Side-chain substitutions in a minibinder against a DUF7007 domain-containing protein

The starting design is a 73-residue helical minibinder that sits against its target mainly through its third helix and the C-terminal loop that follows. The target is a DUF7007 domain-containing protein from Pseudomonadota, and its sequence here may cover only one domain.

Target sequence: MRAINWGPTHSITELFSGCSVLDCSNHGGVIVSRETLHTHVYFEKLKLLDLSKFELESGDYAFEQDCDSSIVLALIPRDILKSHYDYCSTESGYKEFQNSCLDIIKNFNPEIYSAIFE

Starting design: SIEAELDRLLAIAEEKIRRRRHLSPESRRRLAAAAEAFERPGASFPPEVRERNRRAIMRLAVARGMYDLLRKR

Backbone model:
């Protein structure tokens, strides 16, 4: 179990209840509440995996900015993301965004890529 | 120029992604500042350069969790 050590938070973008993007002084990432990860339809495949490496002391999940946050964002539909990110305002932009997330997942979390996105 | 600085910072960030290295907080701030300057009204770039750089910024934002670079204005 771990505590987040990302430094002071500069901004929080709540994508939807229980799923927020944090921008911190030294780091950042995506926080998914335990309830949301285990109950939300977007995460039906993800919740079946061993996610202990992402679990915080609180029971919530932290997907660090460097290689992990793309796992969550690749699962979120355009209808949610377009409200927050201008690049996702078009279907082609969203597909490019999603493909970029998939590339990162394939590189840094290949077991998750194979389980969910292949 | 702003274009040259953005090109240089993006190249550095892409190389660090290929080598699986973290960006320093200073590098993150410089890249964010360059991206903001790139989007400032009055900046003049050819459409193909603008689109290439916009895509590169998106890829960096995804790889590094710098999603504020993509926020709606």
């Amino acid at each position: 179990m771990r505590a987040i050590n990302w430094g002071p938070t500069h901004s929080i973008t709540e994508l939807f209840s229980g799923c927020s993007v944090l921008d911190c002084s030294n780091h950042g990432g995506v926080i998914v509440s335990r309830e949301t990860l285990h109950t939300h339809v977007y995460f039906e495949k993800l919740k079946l995996l061993d996610l202990s490496k992402f679990e915080l002391e609180s029971g919530d999940y932290a997907f660090e900015q460097d290689c992990d946050s793309s796992i969550v964002l690749a699962l979120i539909p355009r209808d949610i993301l377009k409200s927050h990110y201008d690049y996702c305002s078009t279907e082609s932009g969203y597909k490019e965004f999603q493909n970029s997330c998939l590339d990162i997942i394939k590189n840094f979390n290949p077991e998750i890529y194979s389980a969910i996105f292949e | 120029s702003i274009e040259a600085e953005l090109d240089r910072l993006l190249a550095i960030a892409e190389e660090k992604i290929r080598r699986r290295r973290h960006l320093s907080p200073e590098s993150r701030r410089r890249l964010a500042a360059a991206a903001e300057a790139f989007e400032r009204p009055g900046a003049s770039f050819p459409p193909e350069v603008r689109e290439r750089n916009r895509r590169a910024i998106m890829r960096l934002a995804v790889a590094r969790g710098m999603y504020d670079l993509l926020r709606k204005r």

All structures and binding outcomes described here are computed, and none is measured. On helix 3, binder Met58 and Val62 rest against target Phe97 and its neighbors, while binder Arg54 and Arg55 form salt bridges with target Asp86 and Glu96. In the C-terminal loop, binder Tyr67 and Leu70 meet target Tyr85, and the backbone hydrogen-bonds to that of target His84 and Asp86. Each step makes substitutions in the working design, the best binder sequence so far, and is judged against it.

Step 1. Met58→Leu + Arg64→Ile + Leu70→Trp alters two side chains that touch target Phe97 and an arginine paired with target Asp66. The variant is disfavored by the calculation. It has no reliable placement on the target, possibly because branched leucine and bulky tryptophan fit poorly around the aromatic ring.

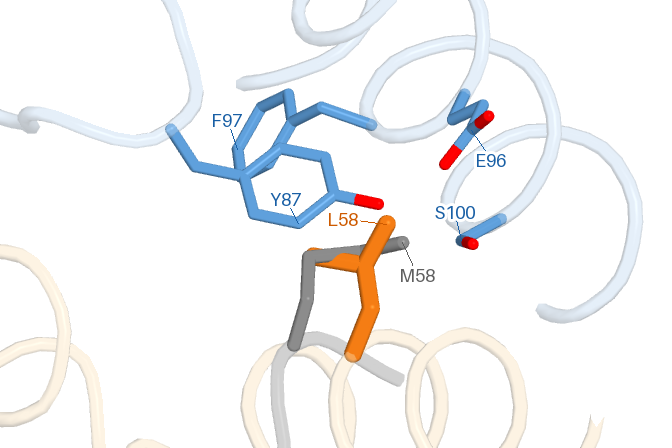
Met58→Leu beside target Tyr87, Glu96, Phe97 and Ser100, with the old side chain gray, the new one orange and target residues blue. In every panel, a dashed line is a polar contact in that particular model; the discussion ignores those that don't recur across predictions.

Step 2. In Ala63→Leu + Gly65→Arg + Leu70→Tyr, the original residues contact target Ile104, the backbone of target Gln65, and target Tyr85 and Phe97, respectively. Predicted affinity decreases, and the binding geometry becomes uncertain. Both variants with an aromatic at binder position 70 fall behind, which suggests limited room, although neither isolates that change.

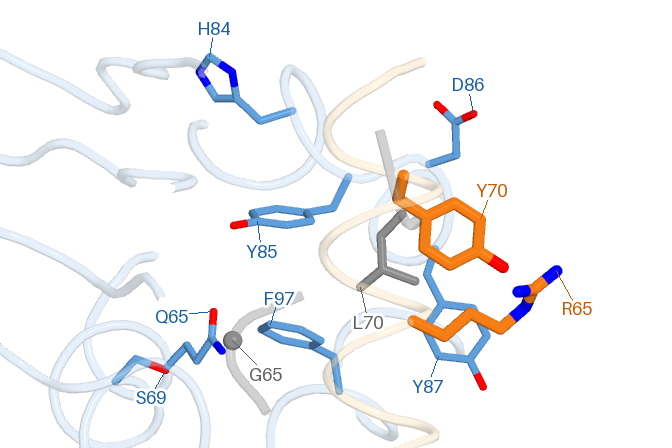
Leu70→Tyr and Gly65→Arg, with target residues including Gln65, Tyr85, Asp86 and Phe97.

Step 3. Arg71→Leu replaces a loop residue that only grazes target His84, Tyr85 and Asp86. The variant comes out ahead in the prediction and becomes the working design. Binder Leu71 now lies against target Tyr85, as does binder Lys72. A compact nonpolar side chain probably covers this ring better than a flexible, charged one.

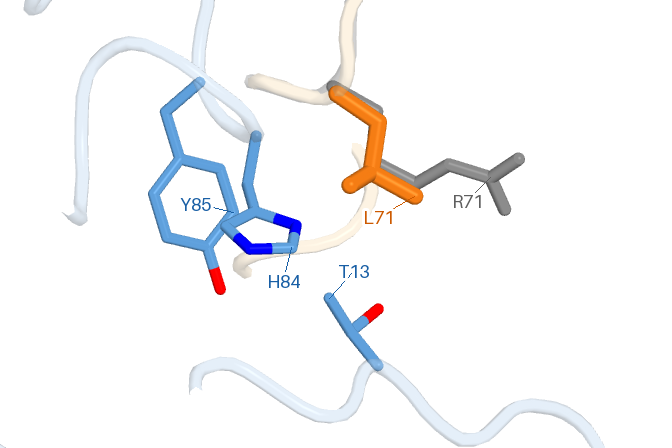
Arg71→Leu with target Thr13, His84 and Tyr85.

Step 4. His22→Tyr + Arg55→Phe changes a loop histidine hydrogen-bonded to target Asp66 and the helix 3 partner of target Glu96. The result is a much poorer predicted binder, with no well-defined complex. Phenylalanine cannot pair with a carboxylate, which may account for the loss.

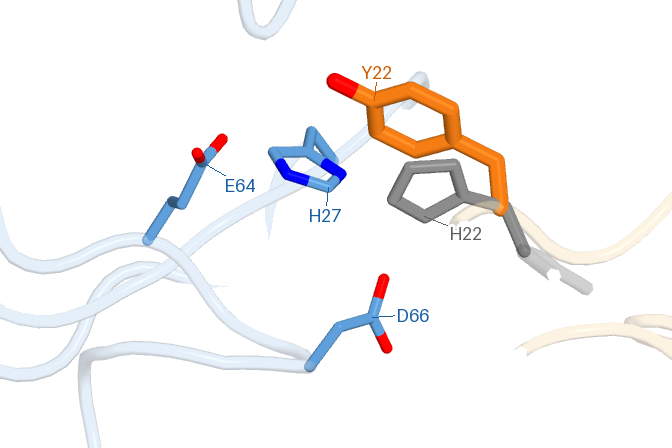
His22→Tyr overlaid on the earlier design's pose, near target His27, Glu64 and Asp66.

Step 5. Leu23→Ala shortens a loop residue that has no consistent contact with the target. Predicted affinity decreases sharply, and the binder cannot be placed with confidence. Interface contacts do not explain this; the leucine may support the binder's own fold.

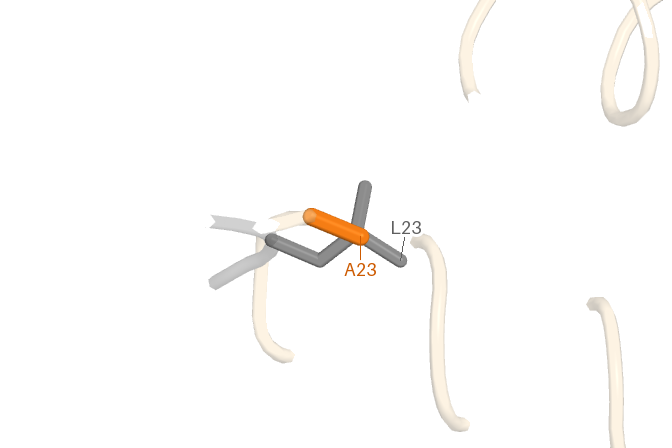
Leu23→Ala overlaid on the earlier design's pose, with no target residue close enough to draw.

Step 6. Leu71→Tyr exchanges the loop leucine resting on target Tyr85 for an aromatic residue. The calculation strongly disfavors it and yields no dependable binding mode. Since leucine outranks both arginine and tyrosine, the site appears to prefer a modest aliphatic group to a larger, more polar one.

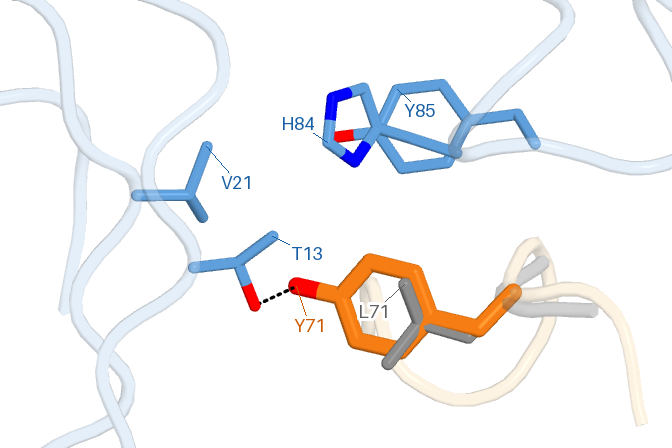
Leu71→Tyr with target Thr13, Val21, His84 and Tyr85.

Step 7. Arg20→Leu + Asp68→Gln + Lys72→Trp affects three loop residues. The arginine contacts target Asn107 and Phe108, the aspartate hydrogen-bonds to target Ser11, and the lysine runs along target residues 82 to 86. The combination is expected to reduce affinity greatly. New contacts cannot be assigned, but disrupted hydrogen bonds, such as the lysine's to the backbone of target Lys82, are a plausible cause.

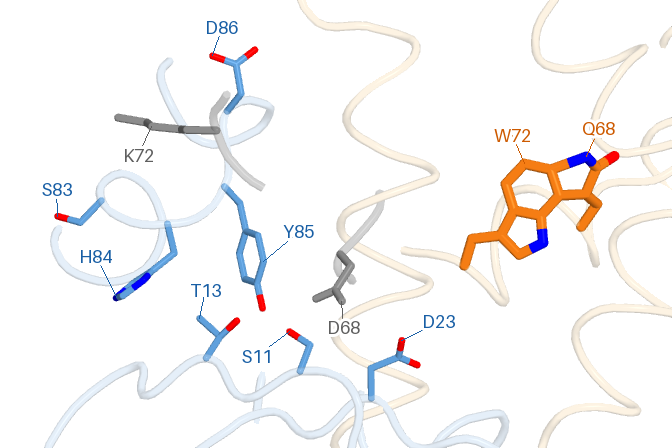
Lys72→Trp and Asp68→Gln overlaid on the earlier design's pose, with target residues including Ser11, Asp23, His84 and Tyr85.

Step 8. His22→Glu + Glu51→Asp + Arg59→Asp replaces the histidine bonded to target Asp66, a glutamate near target Glu96 and an arginine that skims target Ser100. This variant comes out far behind in the prediction, without a settled orientation. Added negative charge is probably repelled by the target's acidic residues.

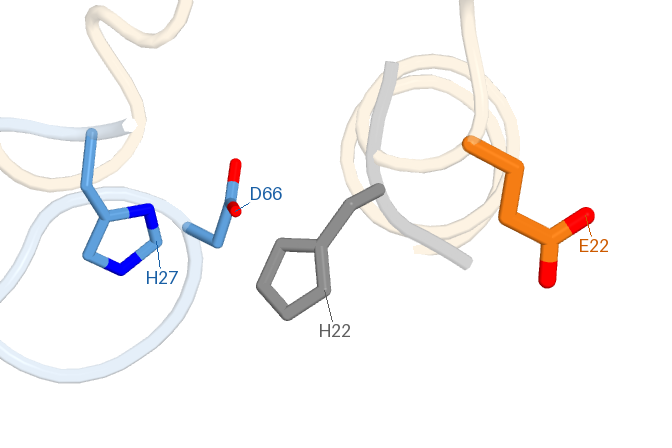
His22→Glu overlaid on the earlier design's pose, near target His27 and Asp66.

Step 9. Glu51→Leu + Arg55→Gly + Tyr67→Gln removes both a like charge and a salt bridge at target Glu96, along with a ring that contacts target Val21, Leu73 and Tyr85 and hydrogen-bonds to target Ser69. Predicted affinity decreases steeply, and no credible complex emerges. Losing the ring and placing glycine in a helix likely outweigh any relief of repulsion.

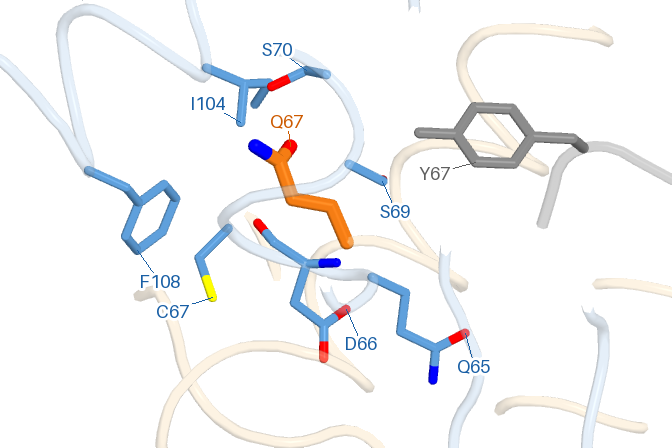
Tyr67→Gln overlaid on the earlier design's pose, with target residues including Gln65, Ser69, Ser70 and Ile104.

Step 10. Arg20→Ile + Arg54→Leu substitutes one arginine lying on target Phe108 and another that pairs with target Asp86 while leaning on target Tyr87. The pair is heavily disfavored by the calculation. The bound arrangement is unresolved, perhaps because shorter aliphatic groups supply neither the reach nor the polar bonds of arginine.

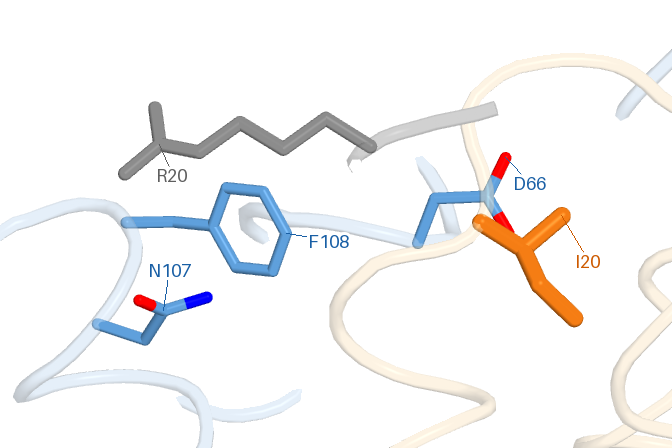
Arg20→Ile overlaid on the earlier design's pose, near target Asp66, Asn107 and Phe108.

Step 11. His22→Lys + Arg54→Ile changes the partners of target Asp66 and Asp86. The variant is a poorer predicted binder. Binder Lys22 merely brushes target His27, while binder Ile54 still touches target Tyr87 but has no salt bridge. Binder Met58 and Lys72 also lose contact with target Ser100 and Ser83, respectively. Leaving both aspartates without these partners is the likely cost.

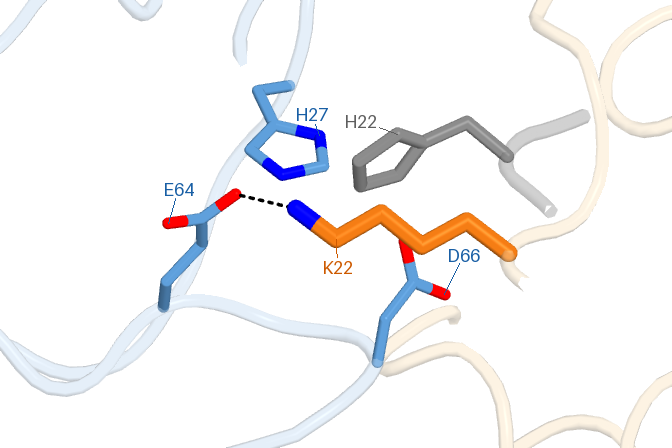
His22→Lys with target His27, Glu64 and Asp66.

Step 12. Arg28→His + Arg54→Ile + Arg55→Ile replaces arginines on helices 2 and 3 that bridge to target Asp23, Asp86 and Glu96. A large decrease in predicted affinity follows. No trustworthy interface remains, consistent with a need for positive charge opposite at least some of these acids.

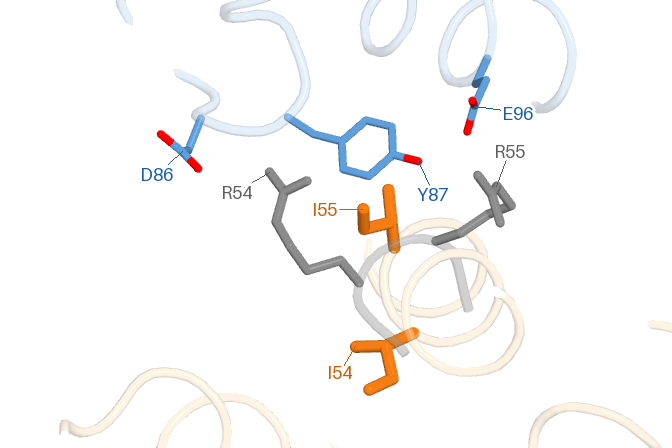
Arg54→Ile and Arg55→Ile overlaid on the earlier design's pose, near target Asp86, Tyr87 and Glu96.

Step 13. Pro41→Glu + Arg59→Lys + Arg64→Phe alters a helix 2 proline with no persistent target contact, the arginine skimming target Ser100 and the arginine paired with target Asp66. The variant is strongly favored by the calculation, and all three substitutions are carried forward. The new side chains touch the target little or not at all, but binder Ile17 gains contact with target Asn107, and binder Tyr67 with target Phe97. Removing proline may stabilize the helix, or phenylalanine may help the binder settle; the contributions cannot be separated.

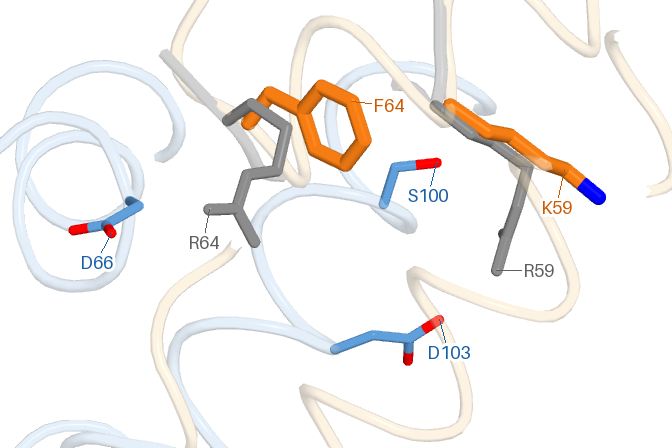
Arg64→Phe and Arg59→Lys with target Asp66, Ser100 and Asp103.

Step 14. His22→Tyr + Arg55→Lys changes the residues that hydrogen-bond to target Asp66 and pair with target Glu96. Predicted affinity is essentially unchanged, and the working design is retained. Each new side chain touches the same partner, though without the original polar bond. This points to phenylalanine at binder position 55 as the larger liability in step 4, although the backgrounds differ.

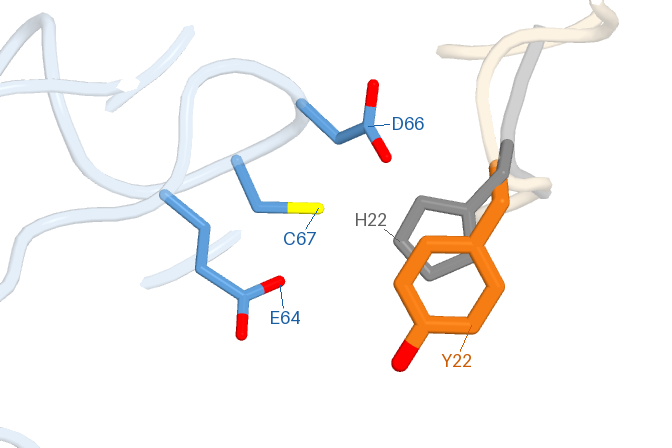
His22→Tyr with target Glu64, Asp66 and Cys67.

Step 15. Ile17→Met + Ala63→Thr involves a helix 1 residue lying against target Ile104, Asn107 and Phe108, and a helix 3 alanine that scarcely reaches target Asp66 and Ile104. Predicted affinity increases, and both substitutions enter the working design. Methionine preserves the isoleucine's contacts, threonine rests on target Ile104, and binder Arg55 lies more closely against target Glu96. Fuller coverage of the nonpolar patch may explain the joint gain.

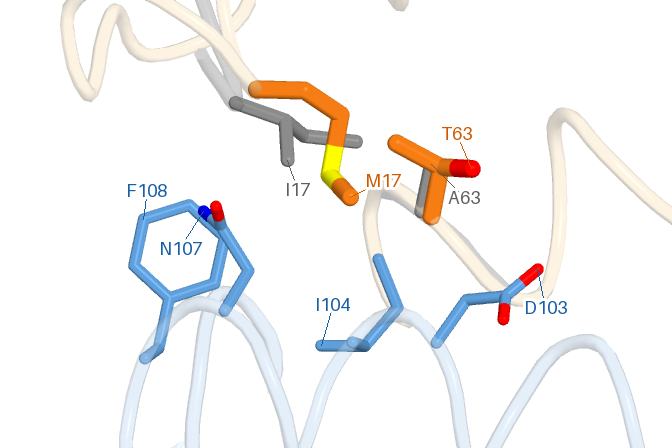
Ile17→Met and Ala63→Thr with target Asp103, Ile104, Asn107 and Phe108.

Step 16. Arg54→Phe + Lys59→Tyr replaces the arginine bonded to both the side chain and backbone of target Asp86, and a lysine in marginal contact with target Ser100. The variant comes out far behind in the prediction. Binder Phe54 retains contact only with target Tyr87. Although binder Lys16 reaches target Phe108, binder Met58 withdraws from target Glu96 and Phe97, and binder Arg55 loses its close fit to that glutamate. The arginine at position 54 probably helps seat helix 3.

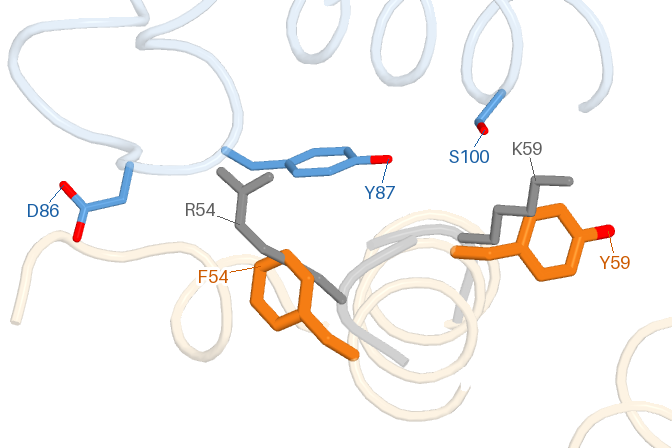
Arg54→Phe and Lys59→Tyr with target Asp86, Tyr87 and Ser100.

The best design overall is that of step 15, a far better predicted binder than the start, with a confidently modelled interface. It carries Ile17→Met + Pro41→Glu + Arg59→Lys + Ala63→Thr + Arg64→Phe + Arg71→Leu.

Final design: SIEAELDRLLAIAEEKMRRRRHLSPESRRRLAAAAEAFEREGASFPPEVRERNRRAIMKLAVTFGMYDLLLKR

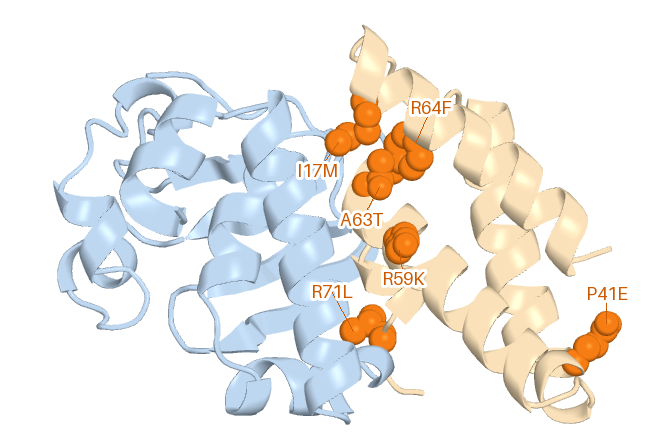
The final complex, with the target pale blue, the binder pale orange and side chains that differ from the start shown as orange spheres.

The predictions favor a binder that covers the target's nonpolar patches with closely fitting side chains. Binder Met58, Val62 and Leu70 surround target Phe97, while binder Tyr67 and Leu71 lie against target Tyr85; leucine at 71 is the only gain traced to a single substitution. Binder Met17, Thr63 and Arg20 together cover target Ile104 and Phe108. Around these patches, the calculation favors partners for the target's acids: arginine at binder position 54, arginine or lysine at 55, and histidine or tyrosine at 22. It also favors designs that keep the hydrogen bonds of binder Asp68, Leu70 and Lys72, whereas the salt bridge from binder position 64 is dispensable.

On the binder, the predictions argue directly against tyrosine at 71 and against alanine at 23, even though the latter position makes no steady contact with the target. With less certainty, because the changes occur in combination, they disfavor uncharged residues at 54 and 55, acids at 22 and 59, aromatics at 70 and 72, and loss of the ring at 67.